Nanobody variants against a Strongyloidea papain-family protein

The target is a peptidase C1A papain C-terminal domain-containing protein from Strongyloidea. Its binding site consists mostly of loops, with some helix and strand residues, and mixes aromatic, aliphatic and charged side chains.

Target sequence: MLGGGRCVSNERPSKHLSAIDIISCCNDCGYGCSGGQALKAWNYAIREGVPTGGRYGTEGVCKPYYFHPCGRHANQTYYGECPLAHRTPQCFKACHPYYPVGYNEDKIFGKTAYQLPNDEKAIMREIMTNGPVAASMRLHADFAFYRRGVYINTGGRDRGGHAVKIIGWGTENGTPYWLIANSYNFDWGEKGYFRMIRGKNNCKIEEKVVAGTMNVEKYL

Starting nanobody (VHH) sequence: ELQLVESGGGLVQAGGSLTVSCAASGRTSAINNMGWSRQAPGKERELVAGITDGGSTFYADSVKGRFTISRDNAKNTLYLQMNSLKPEDTAMYYCAAVILIRGGGVITDLRTYWGQGTQVTVSG

The predicted pose of the binder on its target:
Amino acid sequence: MLGGGRCVSNERPSKHLSAIDIISCCNDCGYGCSGGQALKAWNYAIREGVPTGGRYGTEGVCKPYYFHPCGRHANQTYYGECPLAHRTPQCFKACHPYYPVGYNEDKIFGKTAYQLPNDEKAIMREIMTNGPVAASMRLHADFAFYRRGVYINTGGRDRGGHAVKIIGWGTENGTPYWLIANSYNFDWGEKGYFRMIRGKNNCKIEEKVVAGTMNVEKYL
Amino acid sequence: ELQLVESGGGLVQAGGSLTVSCAASGRTSAINNMGWSRQAPGKERELVAGITDGGSTFYADSVKGRFTISRDNAKNTLYLQMNSLKPEDTAMYYCAAVILIRGGGVITDLRTYWGQGTQVTVSG
């Protein structure tokens, strides 16, 4: 549940799983930095484990994100304008030099991974019981212009798949919605989040939902 | 740095027509999608029309059949032709341009740049 591999700017605090380790080292998760299927990323976490990580510059973790944020963002250091593409970094099975734990010793393992049925209430029960879930949505051209509110696809061509994390739900003025963490910068959308209409399989958000659990027994 | 400047807004009678335009300058070769959004007083900004780098267009239901979006890539200019204008079309109209950031061929980030807006007022 805490993991999901892709090459993105990770601006939110996170000391959980190293995204860059999944992106660079999971051979069957997809095409490198192209994002991966959530179930395959979970299976990698179960099989190989993933060391600790966080956003660019995070201290006290094994493999923080390699890429600095780019472009101008409110309340954030400007590192220059965004390049149009990133290539997948090479898999490097070591923690950064200042981290005192070995790569293999720092690994956190997944315990279970499963796809949920295409059922709004099953997804809600999973989130309530076990926390956020990974989802895949179809990225339509109108999504690029989202600022705030409850997103409903009204037009634009399907541009491909997009991995997101559903963290909750609610209702606004009678409109049910999913609360979704996006992978863009924190000043995109509603502080890096967006809401999407719930119960309509909008952008196919409800049909490829993946959840899992982490093996936390050695941390109790 | 990408900059967008709208022009062509003004006062128009209901049923009339108006064209607004948006000139892009700076990092224009990186632009992928462009579009128009509008914000009426007391309302949230809403997408009006969009156009992809390949020329595909899409429109909000409230403007379909009345508004036409187009772009001139040689001039780096976006247009919105508005016909059969209604009082509810009164709003500040904002130009937007999108730069897509890719990792290994998939979209990993979006950077959307906005203009300052041009006021369109429809009377009657």
């Amino acid at each position: 549940m805490l993991g999901g591999g892709r090459c993105v700017s990770n601006e939110r605090p996170s000391k959980h799983l190293s995204a860059i380790d999944i992106i660079s080292c999971c051979n069957d998760c997809g095409y490198g930095c192209s994002g991966g299927q959530a179930l395959k990323a979970w299976n990698y976490a179960i099989r190989e484990g993933v060391p600790t990580g966080g956003r660019y510059g995070t201290e006290g973790v094994c493999k923080p994100y390699y890429f600095h944020p780019c472009g101008r963002h409110a309340n954030q250091t400007y590192y220059g304008e965004c390049p149009l593409a990133h290539r997948t970094p090479q898999c490097f099975k070591a923690c950064h030099p200042y981290y005192p734990v070995g790569y293999n010793e720092d690994k956190i393992f997944g315990k279970t991974a499963y796809q949920l049925p295409n059922d709004e209430k099953a997804i809600m029960r999973e989130i309530m019981t076990n926390g956020p879930v990974a989802a895949s949505m179809r990225l339509h051209a109108d999504f690029a212009f989202y600022r705030r509110g409850v997103y409903i696809n009204t037009g634009g061509r399907d541009r491909g798949g997009h991995a997101v994390k559903i963290i909750g739900w609610g209702t606004e003025n009678g409109t049910p919605y999913w609360l979704i963490a996006n992978s863009y910068n924190f000043d995109w959308g509603e502080k890096g989040y967006f809401r999407m209409i719930r119960g309509k399989n909008n952008c196919k958000i409800e049909e490829k939902v993946v959840a899992g659990t982490m093996n936390v027994e050695k941390y109790l | 740095e990408l900059q967008l400047v709208e022009s062509g807004g003004g006062l128009v009678q209901a049923g009339g027509s108006l064209t607004v335009s948006c000139a892009a300058s700076g990092r224009t070769s990186a632009i992928n999608n462009m579009g128009w959004s509008r914000q009426a007083p007391g309302k949230e900004r809403e997408l009006v029309a969009g156009i992809t780098d390949g020329g595909s267009t899409f429109y909000a239901d409230s403007v379909k059949g009345r508004f036409t979006i187009s772009r001139d890539n040689a001039k780096n200019t976006l247009y919105l032709q508005m016909n059969s204008l209604k009082p509810e079309d009164t709003a500040m109209y904002y130009c937007a341009a999108v730069i897509l950031i890719r990792g290994g061929g998939v979209i990993t980030d979006l950077r959307t740049y906005w203009g300052q807006g041009t006021q369109v007022t429809v009377s009657g």

All structures and binding effects described here are computed rather than measured. Residues are numbered sequentially along each chain, not by an antibody scheme. Every substitution is made in the nanobody, on the current lead, which at first is the starting design.

Design 1. Gly35Tyr, in CDR1, is predicted to destabilize the complex. The glycine only grazes target Phe145, and the tyrosine variant cannot be placed reliably on the target. There may be too little room for a ring here, though no contacts are available to confirm this.

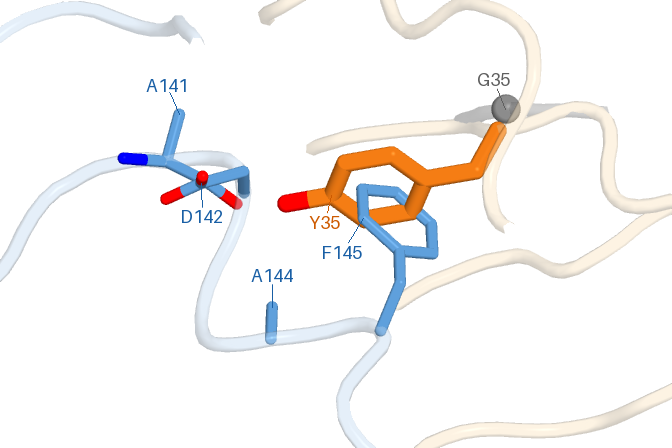
Gly35Tyr laid onto the earlier design's pose, with the old residue in gray, the new in orange, and target Ala141, Asp142, Ala144 and Phe145 in blue. Each close-up shows one of several predicted models, with close polar atoms joined by dashes; only those that persist from model to model count as bonds in the text.

Design 2. Gly103Leu, in CDR3, is predicted to improve binding greatly. Where glycine just brushes target His86, leucine rests against that residue and against target Ile23 and Phe67, so covering this largely nonpolar patch probably explains the gain. Nearby, binder Arg102 picks up target Ala85, while binder Ile101 loses target Leu84. This design becomes the current lead.

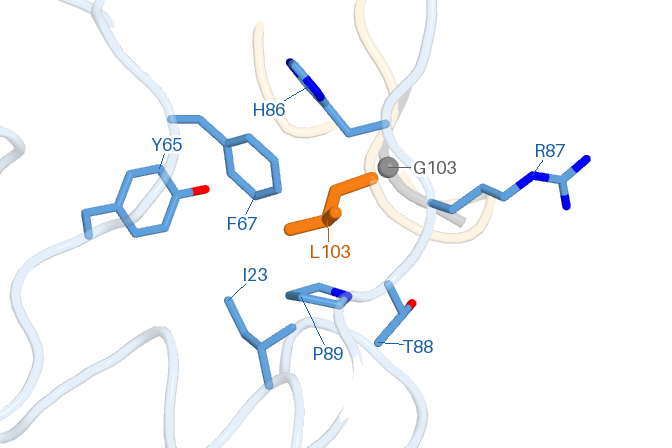
Gly103Leu with target Ile23, Phe67, His86 and their neighbors.

Design 3. Arg27Val, in CDR1, is computed to be strongly unfavorable. The arginine lies along target Glu81 and hydrogen-bonds to the backbone of target Cys82, whereas valine makes no lasting contact. A short, nonpolar side chain seems to lack both the reach and the hydrogen-bond donors this spot calls for.

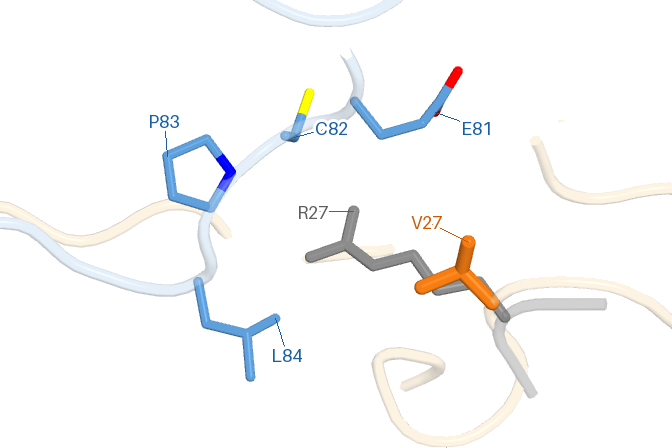
Arg27Val beside target Glu81, Cys82, Pro83 and Leu84.

Design 4. Together, Arg27Tyr in CDR1 and Ile107Tyr in CDR3 are predicted to impair binding severely. They replace the arginine that holds target Glu81 and Cys82 and the isoleucine that sits against target Leu139. The variant has no dependable modelled arrangement. Design 3 makes the loss of arginine a plausible cause, but the two effects cannot be separated.

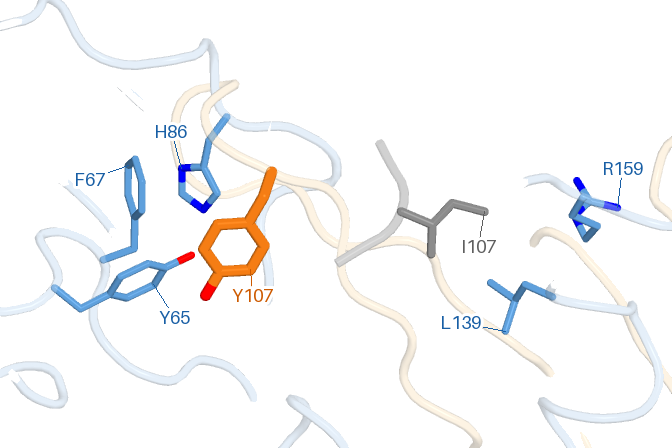
Ile107Tyr laid onto the earlier design's pose, near target His86, Leu139 and Arg159.

Design 5. The CDR3 pair Asp109Asn and Tyr113Trp leaves predicted binding about the same. Asparagine leans on target Tyr184 as aspartate does, suggesting that this contact needs no charge. Tryptophan gives up the tyrosine's hydrogen bond to target Glu81, and binder Arg111 loses hydrogen bonds to target Arg72 and His73. The contacts do not explain why these losses are tolerated, and neither substitution is kept.

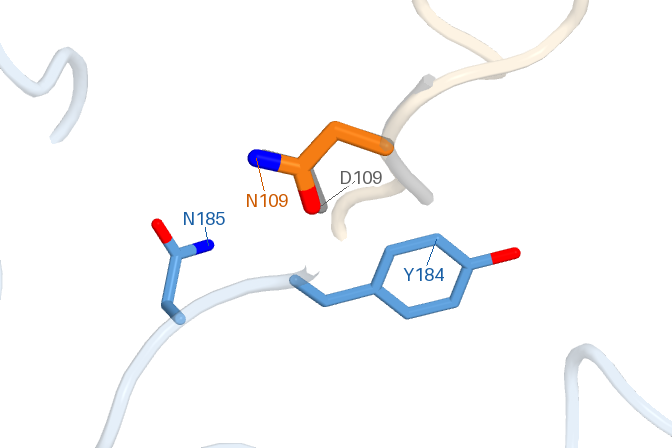
Asp109Asn next to target Tyr184 and Asn185.

Design 6. Combining Asn33Asp in CDR1 with Leu103Gly in CDR3 is predicted to stabilize the complex. Asparagine hardly engages the target, but aspartate forms a salt bridge with target Arg159. The return to glycine gives up the packing on target Ile23 and Phe67. Elsewhere, binder Arg27 gains a salt bridge to target Glu81, and binder Ile107 reaches target Arg159. This design becomes the current lead. It differs from the start only by Asn33Asp, so that substitution accounts for its advantage over the start, probably through charge pairing.

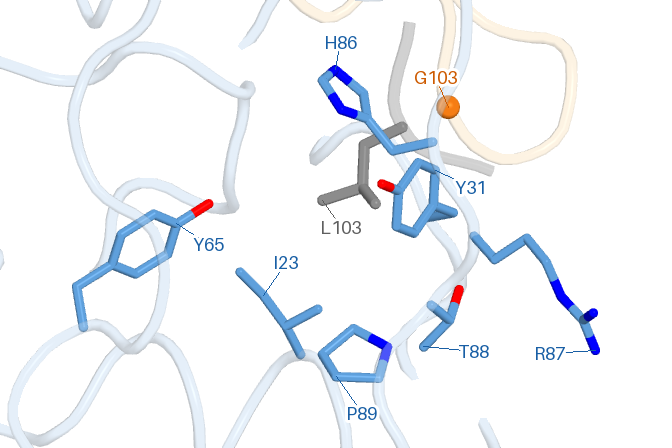
Leu103Gly with target Ile23, Tyr31, His86 and nearby residues.

Design 7. Gly35Phe in CDR1 with Arg111Thr in CDR3 is computed to be highly unfavorable. In the current lead, the glycine lies at the edge of target Phe145, and the arginine hydrogen-bonds to the backbone of target Cys70 and Arg72. The variant's placement is uncertain. Crowding by a ring at binder position 35 would fit design 1, although the threonine may also contribute.

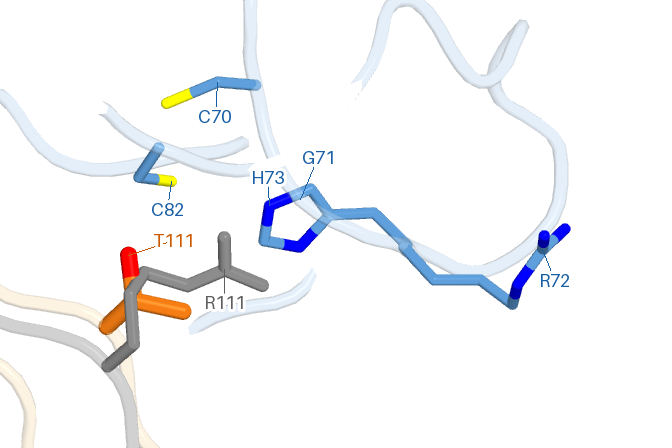
Arg111Thr near target Cys70, Gly71, Arg72, His73 and Cys82.

Design 8. With Phe58Leu in CDR2 and Thr108Tyr in CDR3, the computed effect is roughly neutral. Leucine keeps target Ala141, Asp142 and Gly156 but loses Phe145 and Gly155. Tyrosine trades the threonine's contact with target Tyr31 for target Met1, Cys33 and His86, plus a backbone hydrogen bond to target Ser183. Gains and losses may cancel, and the current lead stays.

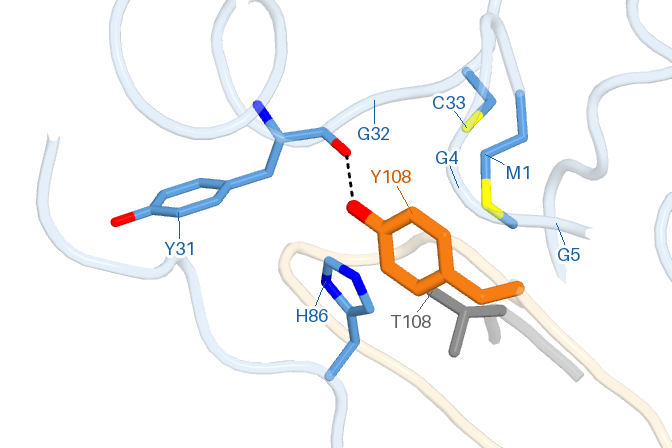
Thr108Tyr among target Met1, Tyr31, Cys33 and His86.

Design 9. Gly104Lys and Arg111Met, both in CDR3, are predicted to improve binding. Glycine makes only glancing contact, whereas lysine lies against target Gly30, Tyr31 and Thr88 and hydrogen-bonds to the Gly30 backbone. Methionine exchanges the arginine's hydrogen bonds to target Cys70 and Arg72 for packing against target His73 and Cys82. Both long, flexible side chains plausibly fit these loops well, but neither can be credited alone. The pair is carried forward in the current lead.

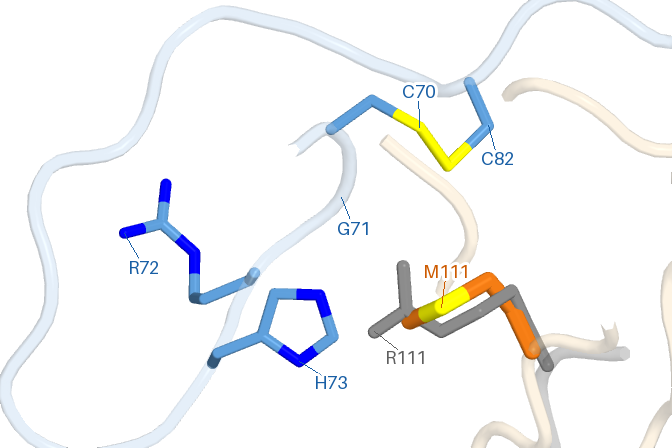
Arg111Met with target Cys70, Arg72, His73 and Cys82.

Design 10. Phe58Ile, in CDR2, is predicted to destabilize the complex. Isoleucine retains target Asp142, Gly155 and Gly156 but not Ala141 or Phe145, and binder Asp53 loses its salt bridge to target Arg159. The ring appears to span this surface better than a branched side chain. Leucine also loses target Phe145 in design 8, where the second substitution may mask a cost.

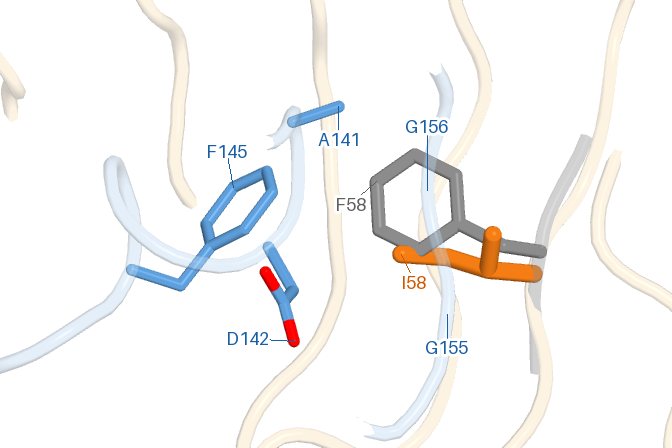
Phe58Ile beside target Ala141, Asp142, Phe145, Gly155 and Gly156.

Design 11. For Leu110Ser, in CDR3, the computed effect is unfavorable. Leucine bridges target Ala144 and Tyr184, while serine reaches only the tyrosine. The small polar side chain probably leaves this hydrophobic surface less well covered.

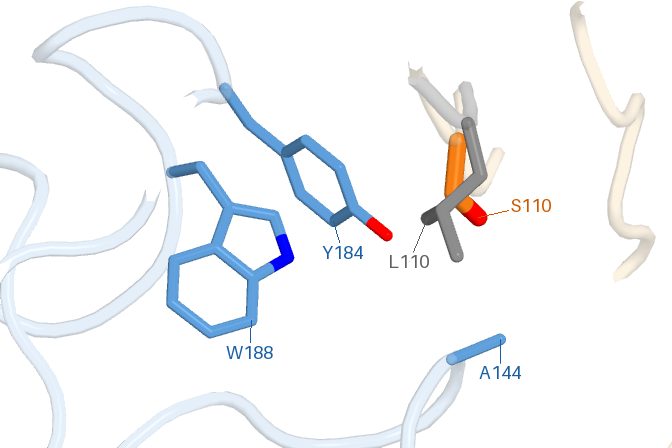
Leu110Ser with target Ala144, Tyr184 and Trp188.

Design 12. Gly103Glu, in CDR3, is predicted to impair binding. Glycine only skims target Tyr31 and His86. Glutamate packs against both, forms a salt bridge with target Arg6 and hydrogen-bonds to target Thr88, so its own contacts do not explain the result. Binder Ile101 and Thr108 lose target His86 and Tyr31, respectively, as neighboring contacts shift. That rearrangement, or the cost of partly burying a charge, which leucine avoids in design 2, may outweigh the gains.

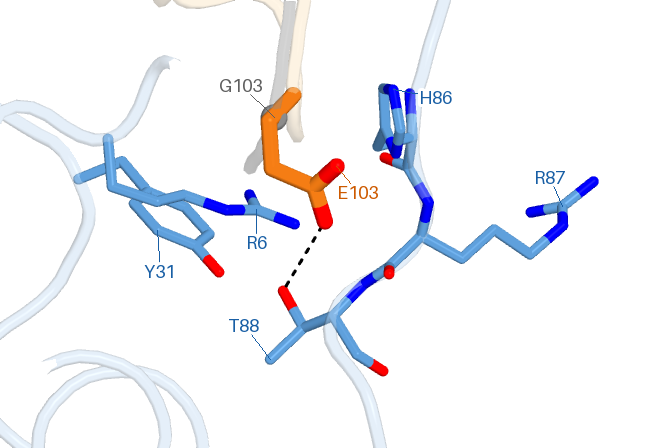
Gly103Glu near target Arg6, Tyr31, His86 and Thr88.

Design 13. Asp53Glu in CDR2 plus Arg102Pro in CDR3 is predicted to destabilize the complex markedly. Despite having the same charge, glutamate does not keep the aspartate's salt bridge to target Arg159. The arginine's backbone hydrogen bonds with target Leu84 and His86 also disappear, consistent with proline's rigid ring and missing amide hydrogen. Either loss could dominate.

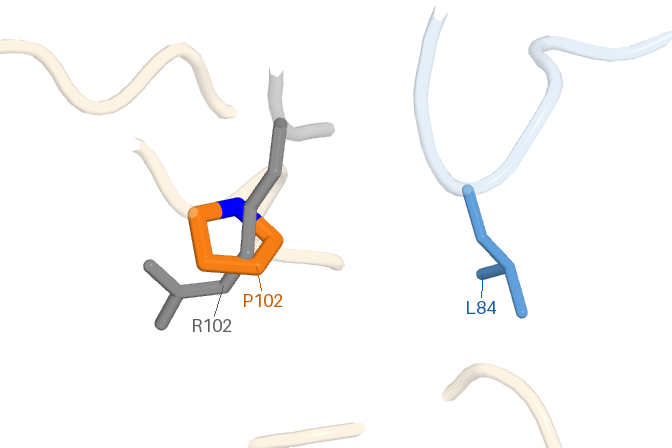
Arg102Pro next to target Leu84.

Design 14. Pairing Asp33Tyr in CDR1 with Tyr113Glu in CDR3 is computed to be very unfavorable. The original residues supply a salt bridge to target Arg159 and a hydrogen bond to target Glu81, respectively. No trustworthy structure emerges for the variant, so lost charge pairing at the first site and repulsion between glutamates at the second are only possible explanations.

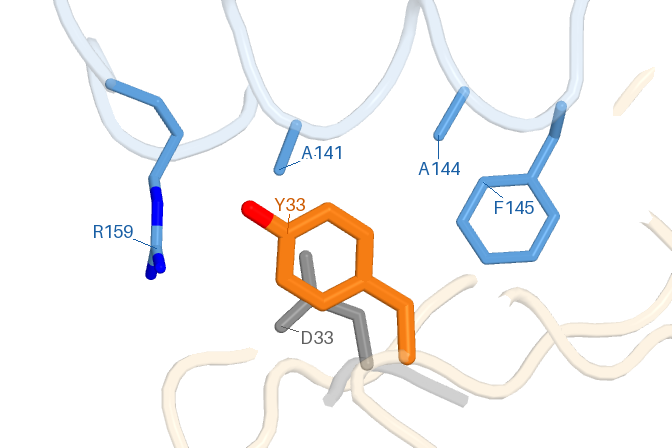
Asp33Tyr with target Ala141, Ala144, Phe145 and Arg159.

Design 15. Tyr113Leu, in CDR3, is predicted to impair binding. Leucine cannot make the tyrosine's hydrogen bond to target Glu81 and finds no stable partner. Binder Ala30 and Met111 also lose target Leu84 and His73, respectively. Because tryptophan is tolerated without that bond in design 5, an aromatic ring may matter more here than the hydroxyl.

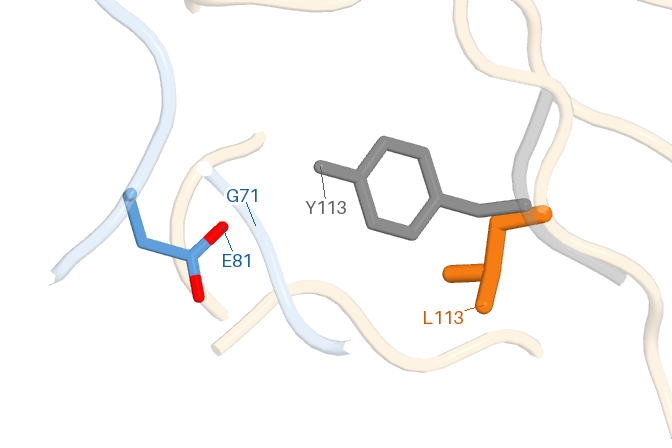
Tyr113Leu near target Gly71 and Glu81.

Design 16. Met34Val in CDR1 and Val106Gln in CDR3 make no appreciable difference to predicted stability. Binder position 34 stays at the fringe of target Phe145 with either side chain. Glutamine swaps the valine's packing on target Ser34 and Gly35 for a hydrogen bond to the backbone of target Tyr31, possibly an even trade. Neither substitution is kept.

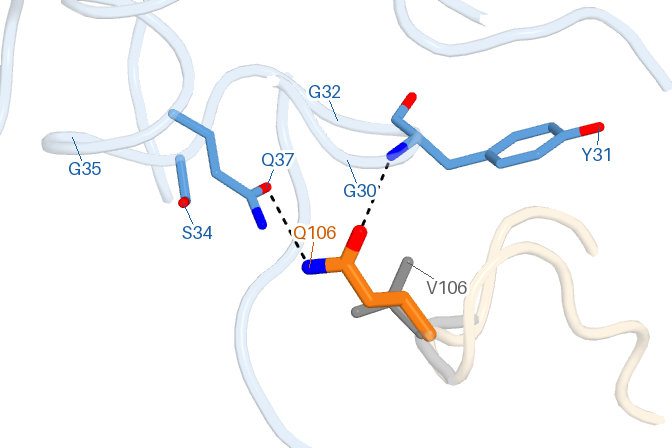
Val106Gln among target Tyr31, Ser34, Gly35 and their neighbors.

The best overall is design 9, which carries Asn33Asp, Gly104Lys and Arg111Met. It is predicted to bind far better than the start, and its interface is modelled with confidence.

Final sequence: ELQLVESGGGLVQAGGSLTVSCAASGRTSAINDMGWSRQAPGKERELVAGITDGGSTFYADSVKGRFTISRDNAKNTLYLQMNSLKPEDTAMYYCAAVILIRGKGVITDLMTYWGQGTQVTVSG

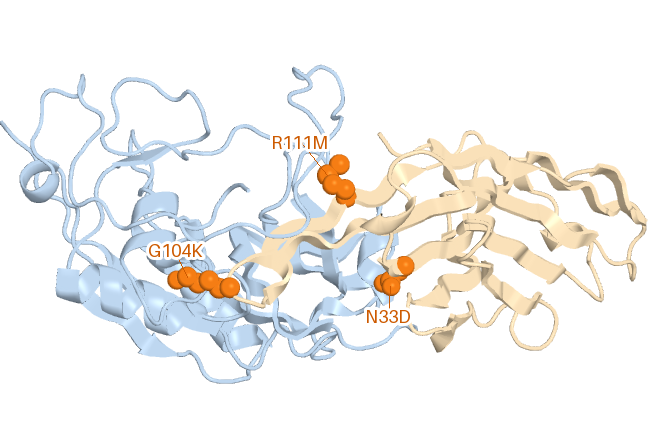
The whole final complex, with the target in pale blue, the binder in pale orange, and the side chains from Asn33Asp, Gly104Lys and Arg111Met as orange spheres.

Against this target, the predictions favor short acidic side chains at binder positions 33 and 53, facing target Arg159, and arginine at binder position 27, reaching target Glu81 and Cys82. They also favor aromatic rings at binder positions 58 and 113, and leucine at 110 to cover target Ala144 and Tyr184. Binder Lys104 and Met111 are favorable as a pair, alongside a backbone at position 102 that can hydrogen-bond to target Leu84 and His86. At binder position 103, glycine suffices, and leucine helps in the starting background but is untested with Asp33. The predictions argue against binders with a ring at position 35, glutamate at 103, or smaller side chains at 27, 58, 110 and 113. Proline at 102 is also suspect, though it is tested only with a second substitution.